# Substitutions in a minibinder designed against a cyanobacterial Tol protein

The target was the biopolymer transporter Tol from Cyanobacteriota, or possibly one domain of it, and the binder was a 72-residue miniprotein.

Target sequence: MVERLPSFIRHCLRWAMGLVSIILLSACGTEELPPNPLALNSYYAEEQPSLSGNGRFLAYLSHRDGRRRILMYDLQERQFVALPGLDLRGTIAQSPSLSYTGRYLAYLAEDGDRRTLKLYDRLVGQTQVLNWGYRGWIGHPSLSEDGRYIAFETGENGQLDIAILDRGSRIEIDRQED

Starting binder: HKSSFFFFYLDNERVRRNKSLLEVLKKAVRRKYERAKKKGPKSFMARVKIINNDKDDDDDPDATFYVIVRVS

In silico complex, binder last:
Amino acid sequence: MVERLPSFIRHCLRWAMGLVSIILLSACGTEELPPNPLALNSYYAEEQPSLSGNGRFLAYLSHRDGRRRILMYDLQERQFVALPGLDLRGTIAQSPSLSYTGRYLAYLAEDGDRRTLKLYDRLVGQTQVLNWGYRGWIGHPSLSEDGRYIAFETGENGQLDIAILDRGSRIEIDRQED
Amino acid sequence: HKSSFFFFYLDNERVRRNKSLLEVLKKAVRRKYERAKKKGPKSFMARVKIINNDKDDDDDPDATFYVIVRVS
């Protein structure tokens, strides 16, 4: 007589998967964050600041909790800003640069041994790889206030030169109405 | 205030006429200057390359030029 593994175990696994889903939903909803602007100057290294042209948003590289990631702080509302879709686990983002209202955020992403220039659009929550065929070293990106141009350093010619990427005349300009 | 540095750029009307492009070039030049001043030179030349990432738009082609940076 063989005792088959009963359907109870399959039922328990289905319920456990339901519980895991609930746990994941709960974990997604926890971020009440420090409201105090002094928390910006934490005991961790906070680097590479970029202020939006209107003075409202500050982006920077944080080393909190042993993870290097870009954080954004709303200086007017005194709270951190969620950046959905900016960084997935397993990538390292650094060197942020904000456009005038903070709609666009240029940054460098390392994924494996590749370093790429990326642009995050907060209006749509999407990131875009800005690729021009070069795969070598890039550093210190600076985004124009209208979001059209990104200046950076490159080793493309065996020495550090300035390069400026023009996103083209068809992008949505980041302008603040007066 | 801010006459901590200034620069010439060699004959580039596109940059001169485009405030947004000039702005971002100044930021990049300032950053190179800040690193260079620890080494002591009072002027240097920086090569600049503009890359048009919108291949369907021929209005603004790629360009290469030089900027001379002087410390005031």
């Amino acid at each position: 007589m063989v005792e088959r593994l009963p359907s109870f175990i399959r039922h328990c696994l289905r319920w456990a998967m339901g519980l895991v889903s609930i746990i994941l939903l709960s974990a997604c909803g926890t971020e009440e964050l420090p409201p105090n602007p002094l928390a910006l100057n934490s005991y961790y290294a906070e680097e590479q600041p970029s202020l939006s042209g209107n003075g409202r948003f500050l982006a920077y590289l944080s080393h909190r909790d042993g993870r290097r990631r870009i954080l954004m702080y709303d200086l007017q509302e005194r709270q951190f800003v969620a950046l959905p879709g900016l960084d997935l686990r397993g990538t390292i983002a650094q060197s942020p640069s904000l456009s005038y209202t903070g709609r666009y955020l240029a940054y460098l992403a390392e994924d494996g041994d590749r370093r790429t220039l990326k642009l995050y659009d907060r209006l749509v929550g999407q990131t875009q790889v800005l690729n021009w065929g070069y795969r070598g070293w890039i550093g210190h990106p600076s985004l124009s206030e209208d979001g059209r141009y990104i200046a950076f350093e490159t080793g493309e010619n065996g020495q550090l030169d300035i390069a400026i990427l023009d996103r083209g005349s068809r992008i949505e300009i980041d302008r603040q109405e007066d | 205030h801010k006459s901590s540095f200034f620069f010439f750029y060699l004959d580039n009307e596109r940059v001169r006429r485009n405030k947004s492009l000039l702005e971002v070039l100044k930021k990049a030049v300032r950053r190179k200057y800040e690193r260079a001043k620890k080494k002591g030179p009072k002027s240097f030349m920086a090569r600049v390359k503009i890359i048009n990432n919108d291949k369907d738009d021929d209005d603004d082609p790629d360009a290469t030029f030089y900027v001379i940076v002087r410390v005031s």

The site centered on a hydrophobic patch of target strand residues, Tyr149, Ala151, Ile162 and Ile164, bordered by polar and charged side chains. The binder's second helix lay across this patch, and its second strand paired with the backbone of target Ile162, Ile164 and Asp166. An acidic binder loop then ran toward target Arg170.

All structures and binding effects described here are computed predictions, not measurements. Each variant was compared with the template, the best design at that point. Residues numbered above 100 belong to the target, and the rest to the binder.

## V24M/I51Y/D56E

Binder Val24 packed against target Ser142, Ser144, Ala151 and Ile164. Ile51 touched Trp132 and Leu165, and Asp56 formed a backbone hydrogen bond with Arg170. Predicted affinity declined sharply from that of the starting design. Tyr51 hydrogen-bonded to Glu156 and Glu56 formed a salt bridge with Arg170, but Met24 reached toward Tyr149, against which binder Asn18 and Ser20 no longer packed. The longer methionine may have crowded the helix.

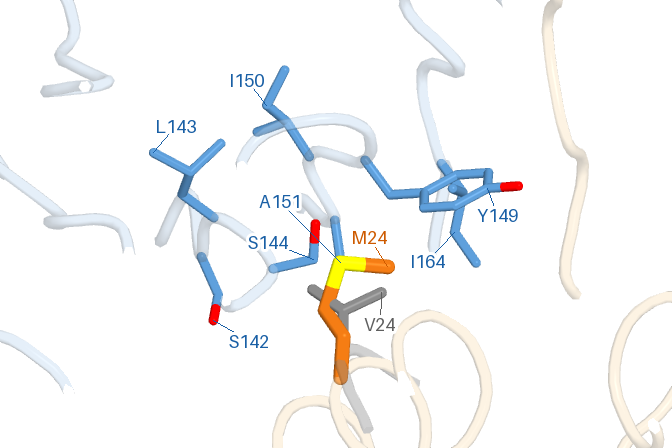
V24M is shown with the old side chain in gray, the new one in orange and target residues, including Tyr149, Ala151 and Ile164, in blue. Only one of the repeated predictions is pictured each time, with dashes for its possible hydrogen bonds; a bond that most other predictions lack is treated as absent in the text.

## K27E/K32E/I50V

Lys27 rested on target Ser142, Lys32 on Ile162 and Ile50 on Ile164. Lys32 also hydrogen-bonded to the Leu160 backbone. Binding-wise, the variant was predicted to be impaired. Val50 retained its contact, but Glu27 only grazed Ser142, and binder Arg31 lost His140 and Ser142. Glu32 lay near target Glu153, making charge repulsion a plausible contributor.

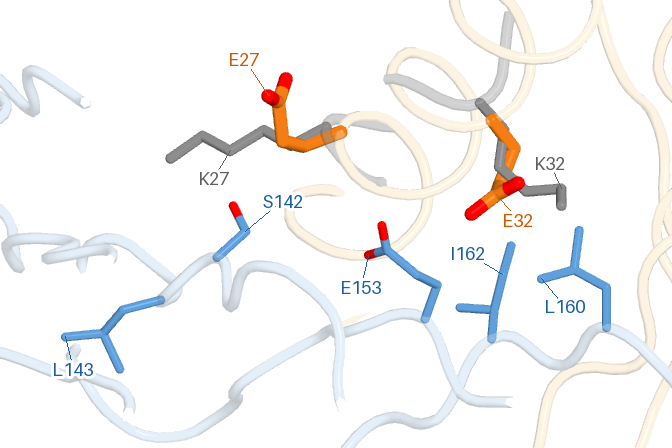
K32E and K27E are shown with target Ser142, Glu153, Leu160 and Ile162.

## K26E/A46T/D60N

Helix residue Lys26 had no lasting target contact, strand residue Ala46 grazed Ile162, and loop residue Asp60 lay near Asp166. The variant was expected to bind more tightly and became the template. Glu26 stayed clear of the target, while Thr46 and Asn60 touched it only lightly. Removing a negative charge near Asp166 may have helped, although the contacts did not single out a cause.

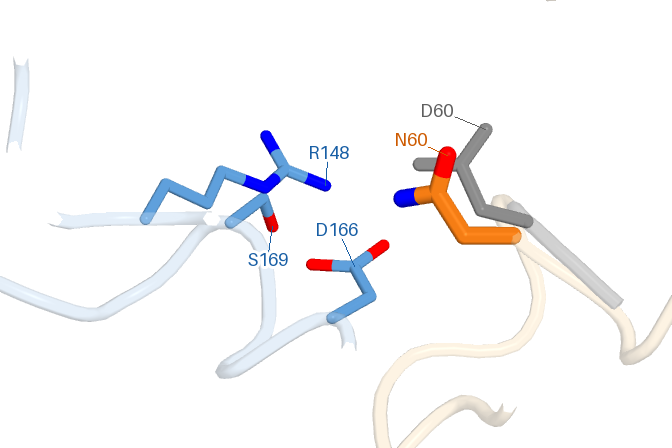
D60N is shown with target Arg148, Asp166 and Ser169.

## L21R/E23F/I50Y

Leu21 and Ile50 both packed against target Ile164, with Leu21 also covering Tyr149. Glu23 touched Ser144 and Glu145 and hydrogen-bonded to the latter's backbone. Applied together, the substitutions were predicted to be highly detrimental. Tyr50 gained a hydrogen bond to Asp166, but Phe23 made no stable contact, and both Arg21 and binder Val24 lost Ile164. Poorer hydrophobic coverage probably outweighed the new bond.

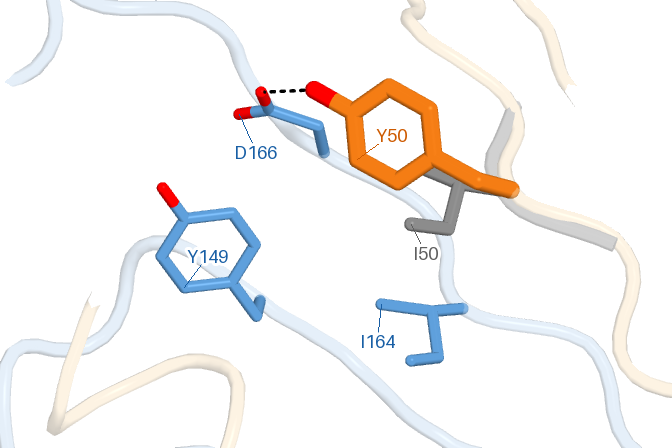
I50Y is shown with target Tyr149, Ile164 and Asp166.

## V48Y/K49L/I50L

On the pairing strand, Val48 packed against target Ile162 and Ile164, Lys49 bonded to their backbones, and Ile50 touched Ile164. Against the target, this variant performed far worse than the template in the predictions. No reliable binding arrangement emerged. Tyrosine may have been too bulky at position 48, and losing two β-branched residues may have destabilized the strand.

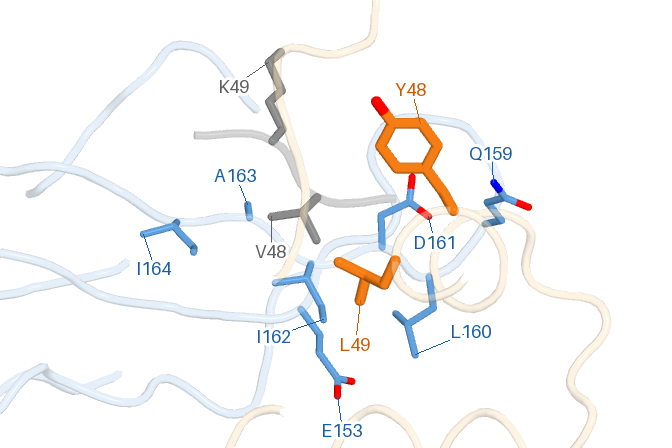
K49L and V48Y are overlaid on the template's pose beside target Asp161, Ile162 and Ile164.

## K32I/T46N/N60D

Lys32 contacted target Ile162 and the Leu160 backbone, Thr46 brushed Leu160 through Ile162, and Asn60 brushed Arg148, Asp166 and Ser169. Computed affinity fell far below the template's. The binder adopted a different pose, with Ile32 against Glu153, Leu160 and Ile162, and neither Asn46 nor Asp60 in regular contact. The restored negative charge and asparagine's low strand propensity were both possible causes.

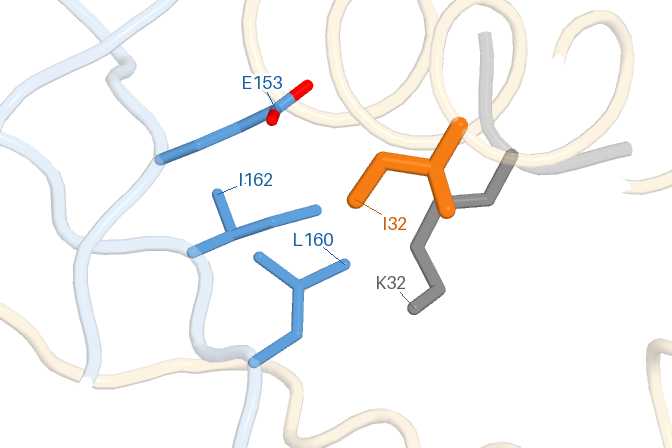
K32I is shown with target Glu153, Leu160 and Ile162, with the template overlaid on the variant's pose.

## K27R/A28V/D57L

In the helix, Lys27 touched target Ser142 and Ala28 touched Ile162. Loop residue Asp57 hydrogen-bonded to Ser169. Predicted binding was essentially unchanged, and the template was retained. Arg27 bonded to Ser142 and the Leu143 backbone, Val28 added contacts with Ala151 and Phe152, and Leu57 packed on Arg170. However, the pose shifted and binder Val24 lost Ile164, so gains and losses may have canceled.

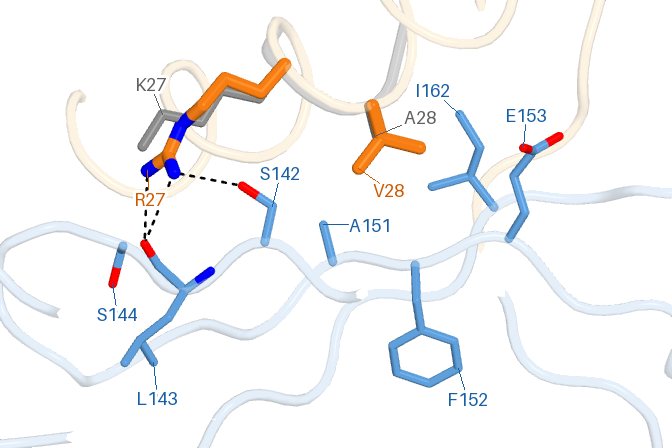
A28V and K27R are shown with target Ser142, Leu143, Ala151, Phe152 and Ile162.

## N18S/R31E/K49R

Asn18 packed against and hydrogen-bonded to target Tyr149. Arg31 packed on His140 and bonded to Ser142, while Lys49 contributed backbone pairing. The variant was expected to bind less tightly than the template. Arg49 added a salt bridge with Glu156, but Ser18 scarcely reached Tyr149, Glu31 disengaged, and binder Glu23 lost Glu145. Weaker anchoring along the helix was a likely explanation.

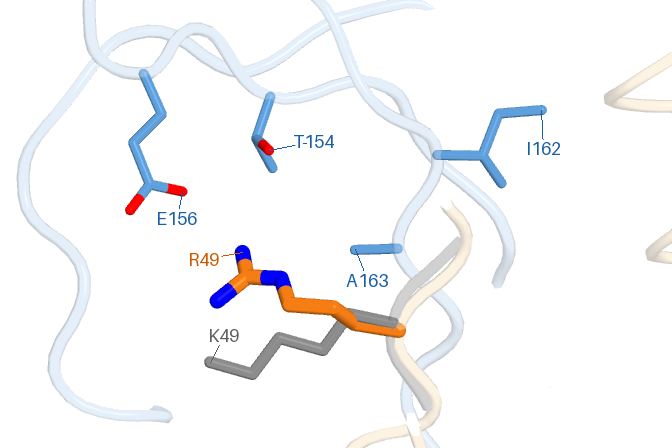
K49R is shown with target Thr154, Glu156, Ile162 and Ala163.

## L21M/I50Y/N52R

Leu21 covered target Tyr149 and Ile164, Ile50 covered Ile164, and Asn52 lightly touched Asp166 and Gly168. The combination was predicted to be detrimental to binding. Met21 preserved both contacts, and Arg52 only skimmed Asp166. Tyr50 again hydrogen-bonded to Asp166, but both it and binder Val24 lost Ile164. Val24 had lost that contact in the earlier I50Y variant too, suggesting that the ring disturbed the packing.

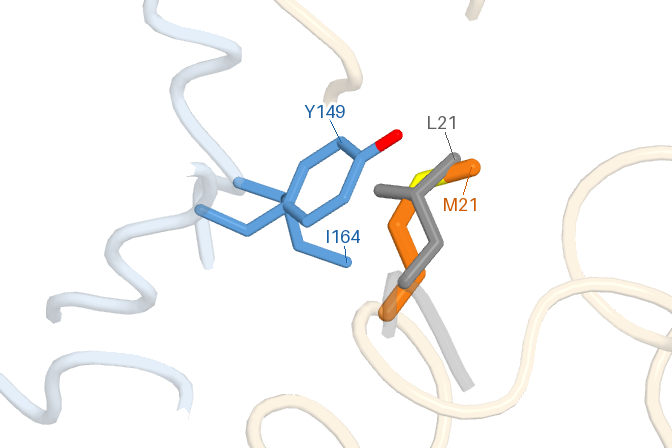
L21M is shown with target Tyr149 and Ile164.

## R31N/R47K/I51V

Arg31 contacted target His140 and Ser142, Arg47 formed a salt bridge with Asp161, and Ile51 packed on Trp132 and Leu165. The modeled variant performed on par with the template, which was kept. The pose shifted, Asn31 made only faint contact with Ser142, Lys47 lost the salt bridge, and Val51 lost its packing. Backbone pairing survived and may have mattered more than these side chains.

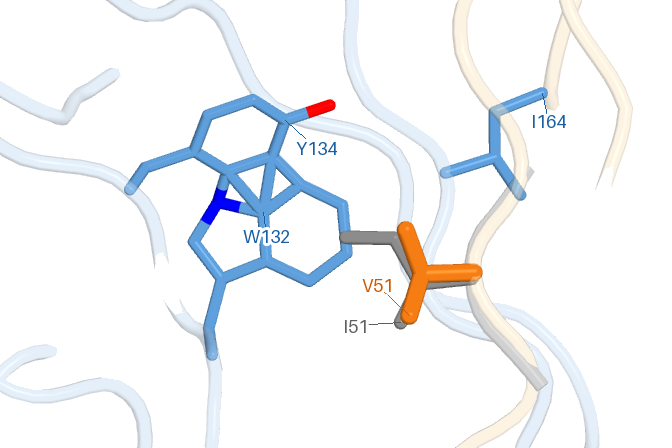
I51V is shown with target Trp132, Tyr134 and Ile164, with the template overlaid on the variant's pose.

## V24Q/L25V/I50E

Val24, Leu25 and Ile50 converged on target Ile164, and Val24 also touched Ser144 and Ala151. Predicted affinity declined steeply from the template's. The complex could not be modeled with confidence. Placing an amide and a carboxylate in this hydrophobic cluster probably carried a desolvation cost, and the shorter Val25 may have left a gap.

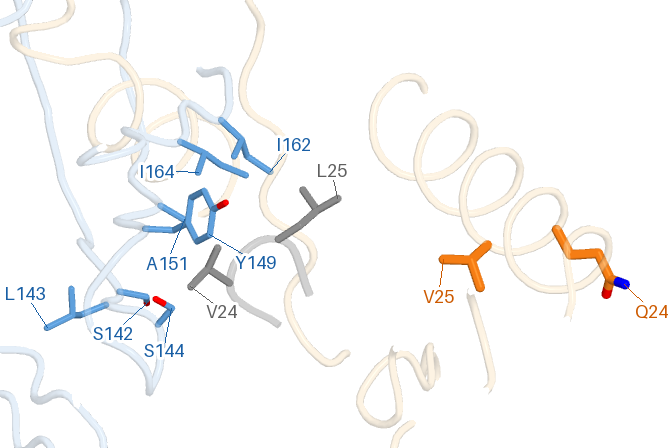
V24Q and L25V are overlaid on the template's pose beside target Ser144, Ala151 and Ile164.

## K49T/N53L

Lys49 paired with the backbone of target Ile162 and Ile164. Asn53, just past the strand, packed on Leu165 and paired with the Asp166 backbone. Binding-wise, the variant was predicted to be improved, and it became the template. The backbone bonds persisted, Leu53 reached Leu130 as well as Leu165, and binder Asp57 gained a salt bridge with Arg148, although Ile51 lost Leu165. Leucine plausibly suited this nonpolar surface and threonine the strand conformation, but their effects were not separated.

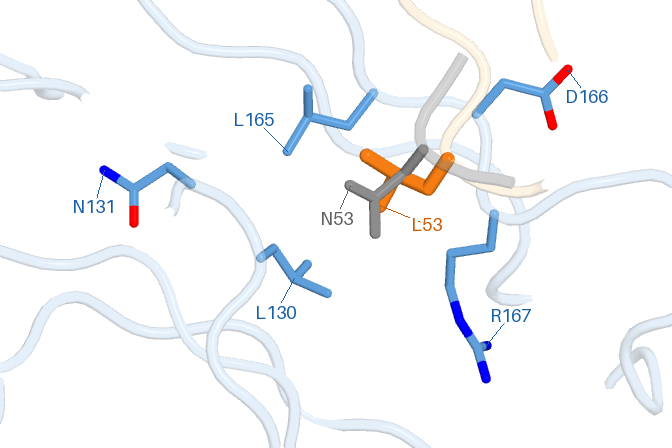
N53L is shown with target Leu130, Leu165 and Asp166.

## A28K/M45P

Helix residue Ala28 packed against target Ile162, whereas strand residue Met45 had no lasting target contact. The variant was expected to bind far less tightly than the template. It had no dependable pose. A long, charged lysine may not have fitted against Ile162, and proline, which lacks a backbone NH, may have disrupted the strand.

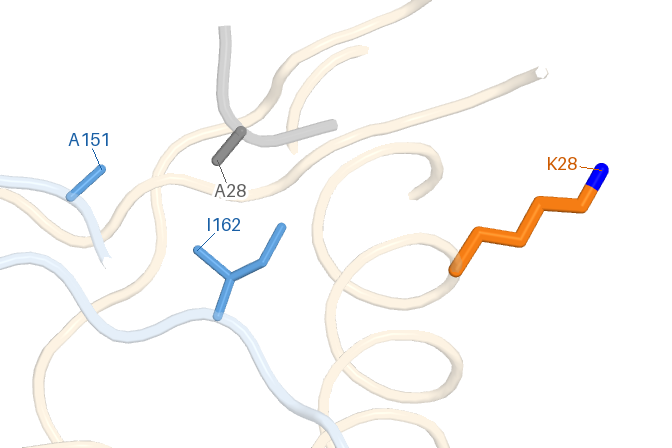
A28K is overlaid on the template's pose beside target Ala151 and Ile162.

## F6L/A28K/M45P

Of loop residue Phe6, Ala28 and Met45, only Ala28 consistently touched the target, at Ile162. The substitutions were predicted to be strongly detrimental. Again, no credible complex emerged. Leu6 evidently did not compensate for the other two changes.

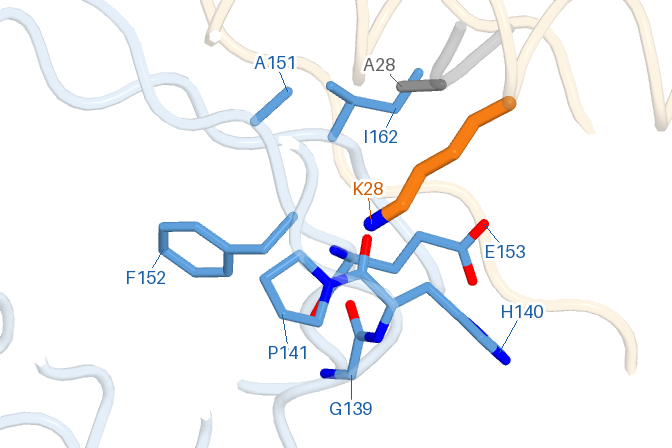
A28K is overlaid on the template's pose beside target His140, Ala151, Glu153 and Ile162.

## R17Q/N18P/A28K

Arg17, in the first helix, had no regular target contact. Asn18 bonded to target Tyr149, and Ala28 rested on Ile162. In the predictions, the variant performed far worse than the template. Its placement was unresolved even with Met45 intact, which further implicated Lys28. However, Pro18 also removed the side chain that bonded to Tyr149.

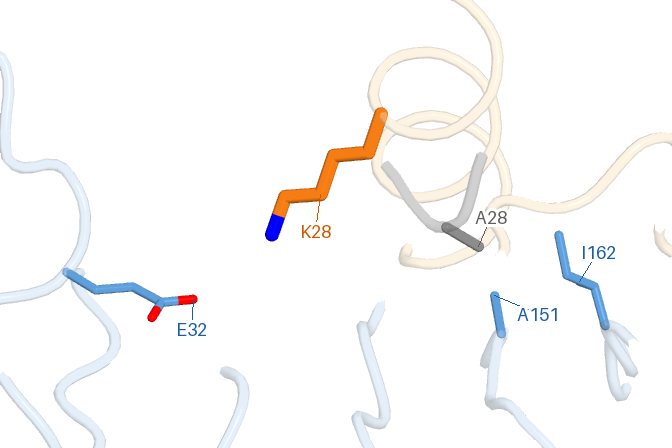
A28K is overlaid on the template's pose near target Ala151 and Ile162.

## D11K/K32M

Loop residue Asp11 had no persistent target contact, while Lys32 packed on Ile162 and bonded to the Leu160 backbone. Computed affinity showed no real departure from the template, which was retained. Lys11 stayed off the interface. Met32 packed against Glu153, Leu160, Asp161 and Ile162, and binder Thr46 now bonded to the Leu160 backbone. Position 32 therefore appeared not to require a positive charge.

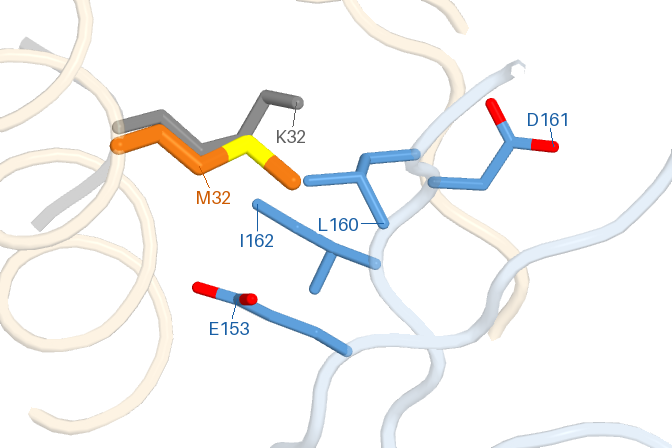
K32M is shown with target Glu153, Leu160, Asp161 and Ile162.

## L22F/A28K/M45P

Helix residue Leu22 and strand residue Met45 lacked stable target contacts, and Ala28 touched Ile162. Predicted binding was severely impaired. As with every variant carrying Lys28, no reliable pose was found. That recurrence suggested a poor fit at position 28, although A28K was never tested alone.

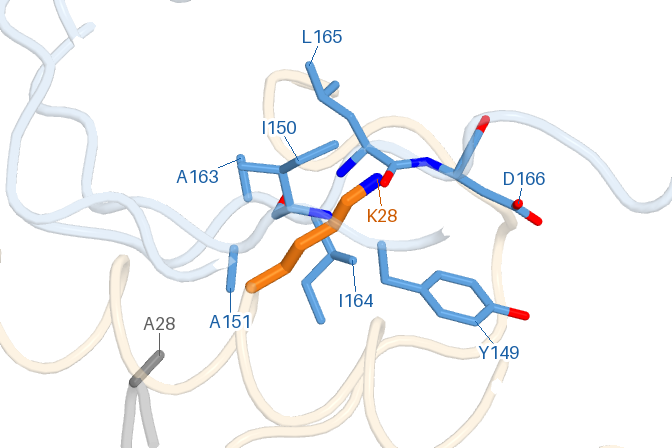
A28K is overlaid on the template's pose beside target Tyr149, Ala151 and Ile164.

## V24K/R31F

Val24 nestled among target Leu143, Ser144, Tyr149, Ala151 and Ile164, and Arg31 packed on His140. The variant was expected to bind much less tightly than the template. Phe31 retained His140 and added Glu153. Lys24 hydrogen-bonded to Ser142 but lost Leu143, Tyr149 and Ile164, while binder Glu23 lost Glu145. Like methionine and glutamine, lysine was probably too long for this pocket.

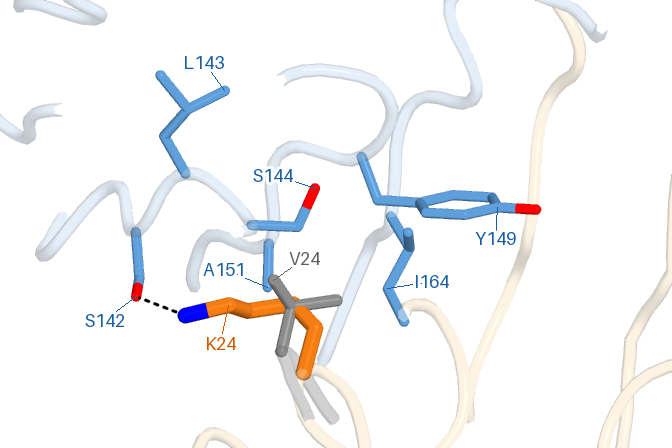
V24K is shown with target Ser142, Tyr149, Ala151 and Ile164.

## The resulting design and the target's preferences

The best design carried K26E/A46T/K49T/N53L/D60N. It was predicted to bind better than the starting design, and its interface was modeled with confidence.

Final binder: HKSSFFFFYLDNERVRRNKSLLEVLEKAVRRKYERAKKKGPKSFMTRVTIINLDKDDDDNPDATFYVIVRVS

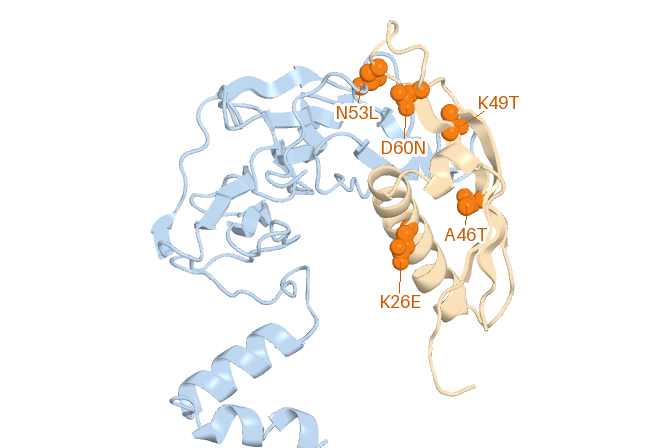
The final complex is shown with the target in pale blue, the binder in pale orange and the substituted side chains as orange spheres.

The predictions favored aliphatic side chains at binder positions 21, 24, 25, 28, 48 and 50, covering target Tyr149, Ala151, Ile162 and Ile164. Valine suited position 24, and alanine or valine position 28. Backbone pairing through positions 47, 49, 51 and 53 accompanied this core, with threonine at 49 and a leucine at 53 that reached target Leu130 and Leu165.

At the rim, the preferred designs kept binder Asn18 bonded to Tyr149, Ser20 to Ser144 and Asp146, and Glu23 to the Glu145 backbone. They also kept acidic loop residues near target Arg148 and Arg170, and a neutral residue at position 60. Positions 27, 31, 32, 47 and 51 accepted some substitutions with little predicted effect.

The predictions argued against charged, polar or bulky residues in the core, prolines at 18 or 45, and added negative charge at 27, 31, 32 or 60. New polar bonds generally did not make up for lost hydrophobic packing. Because substitutions always came in groups, these preferences remained inferences.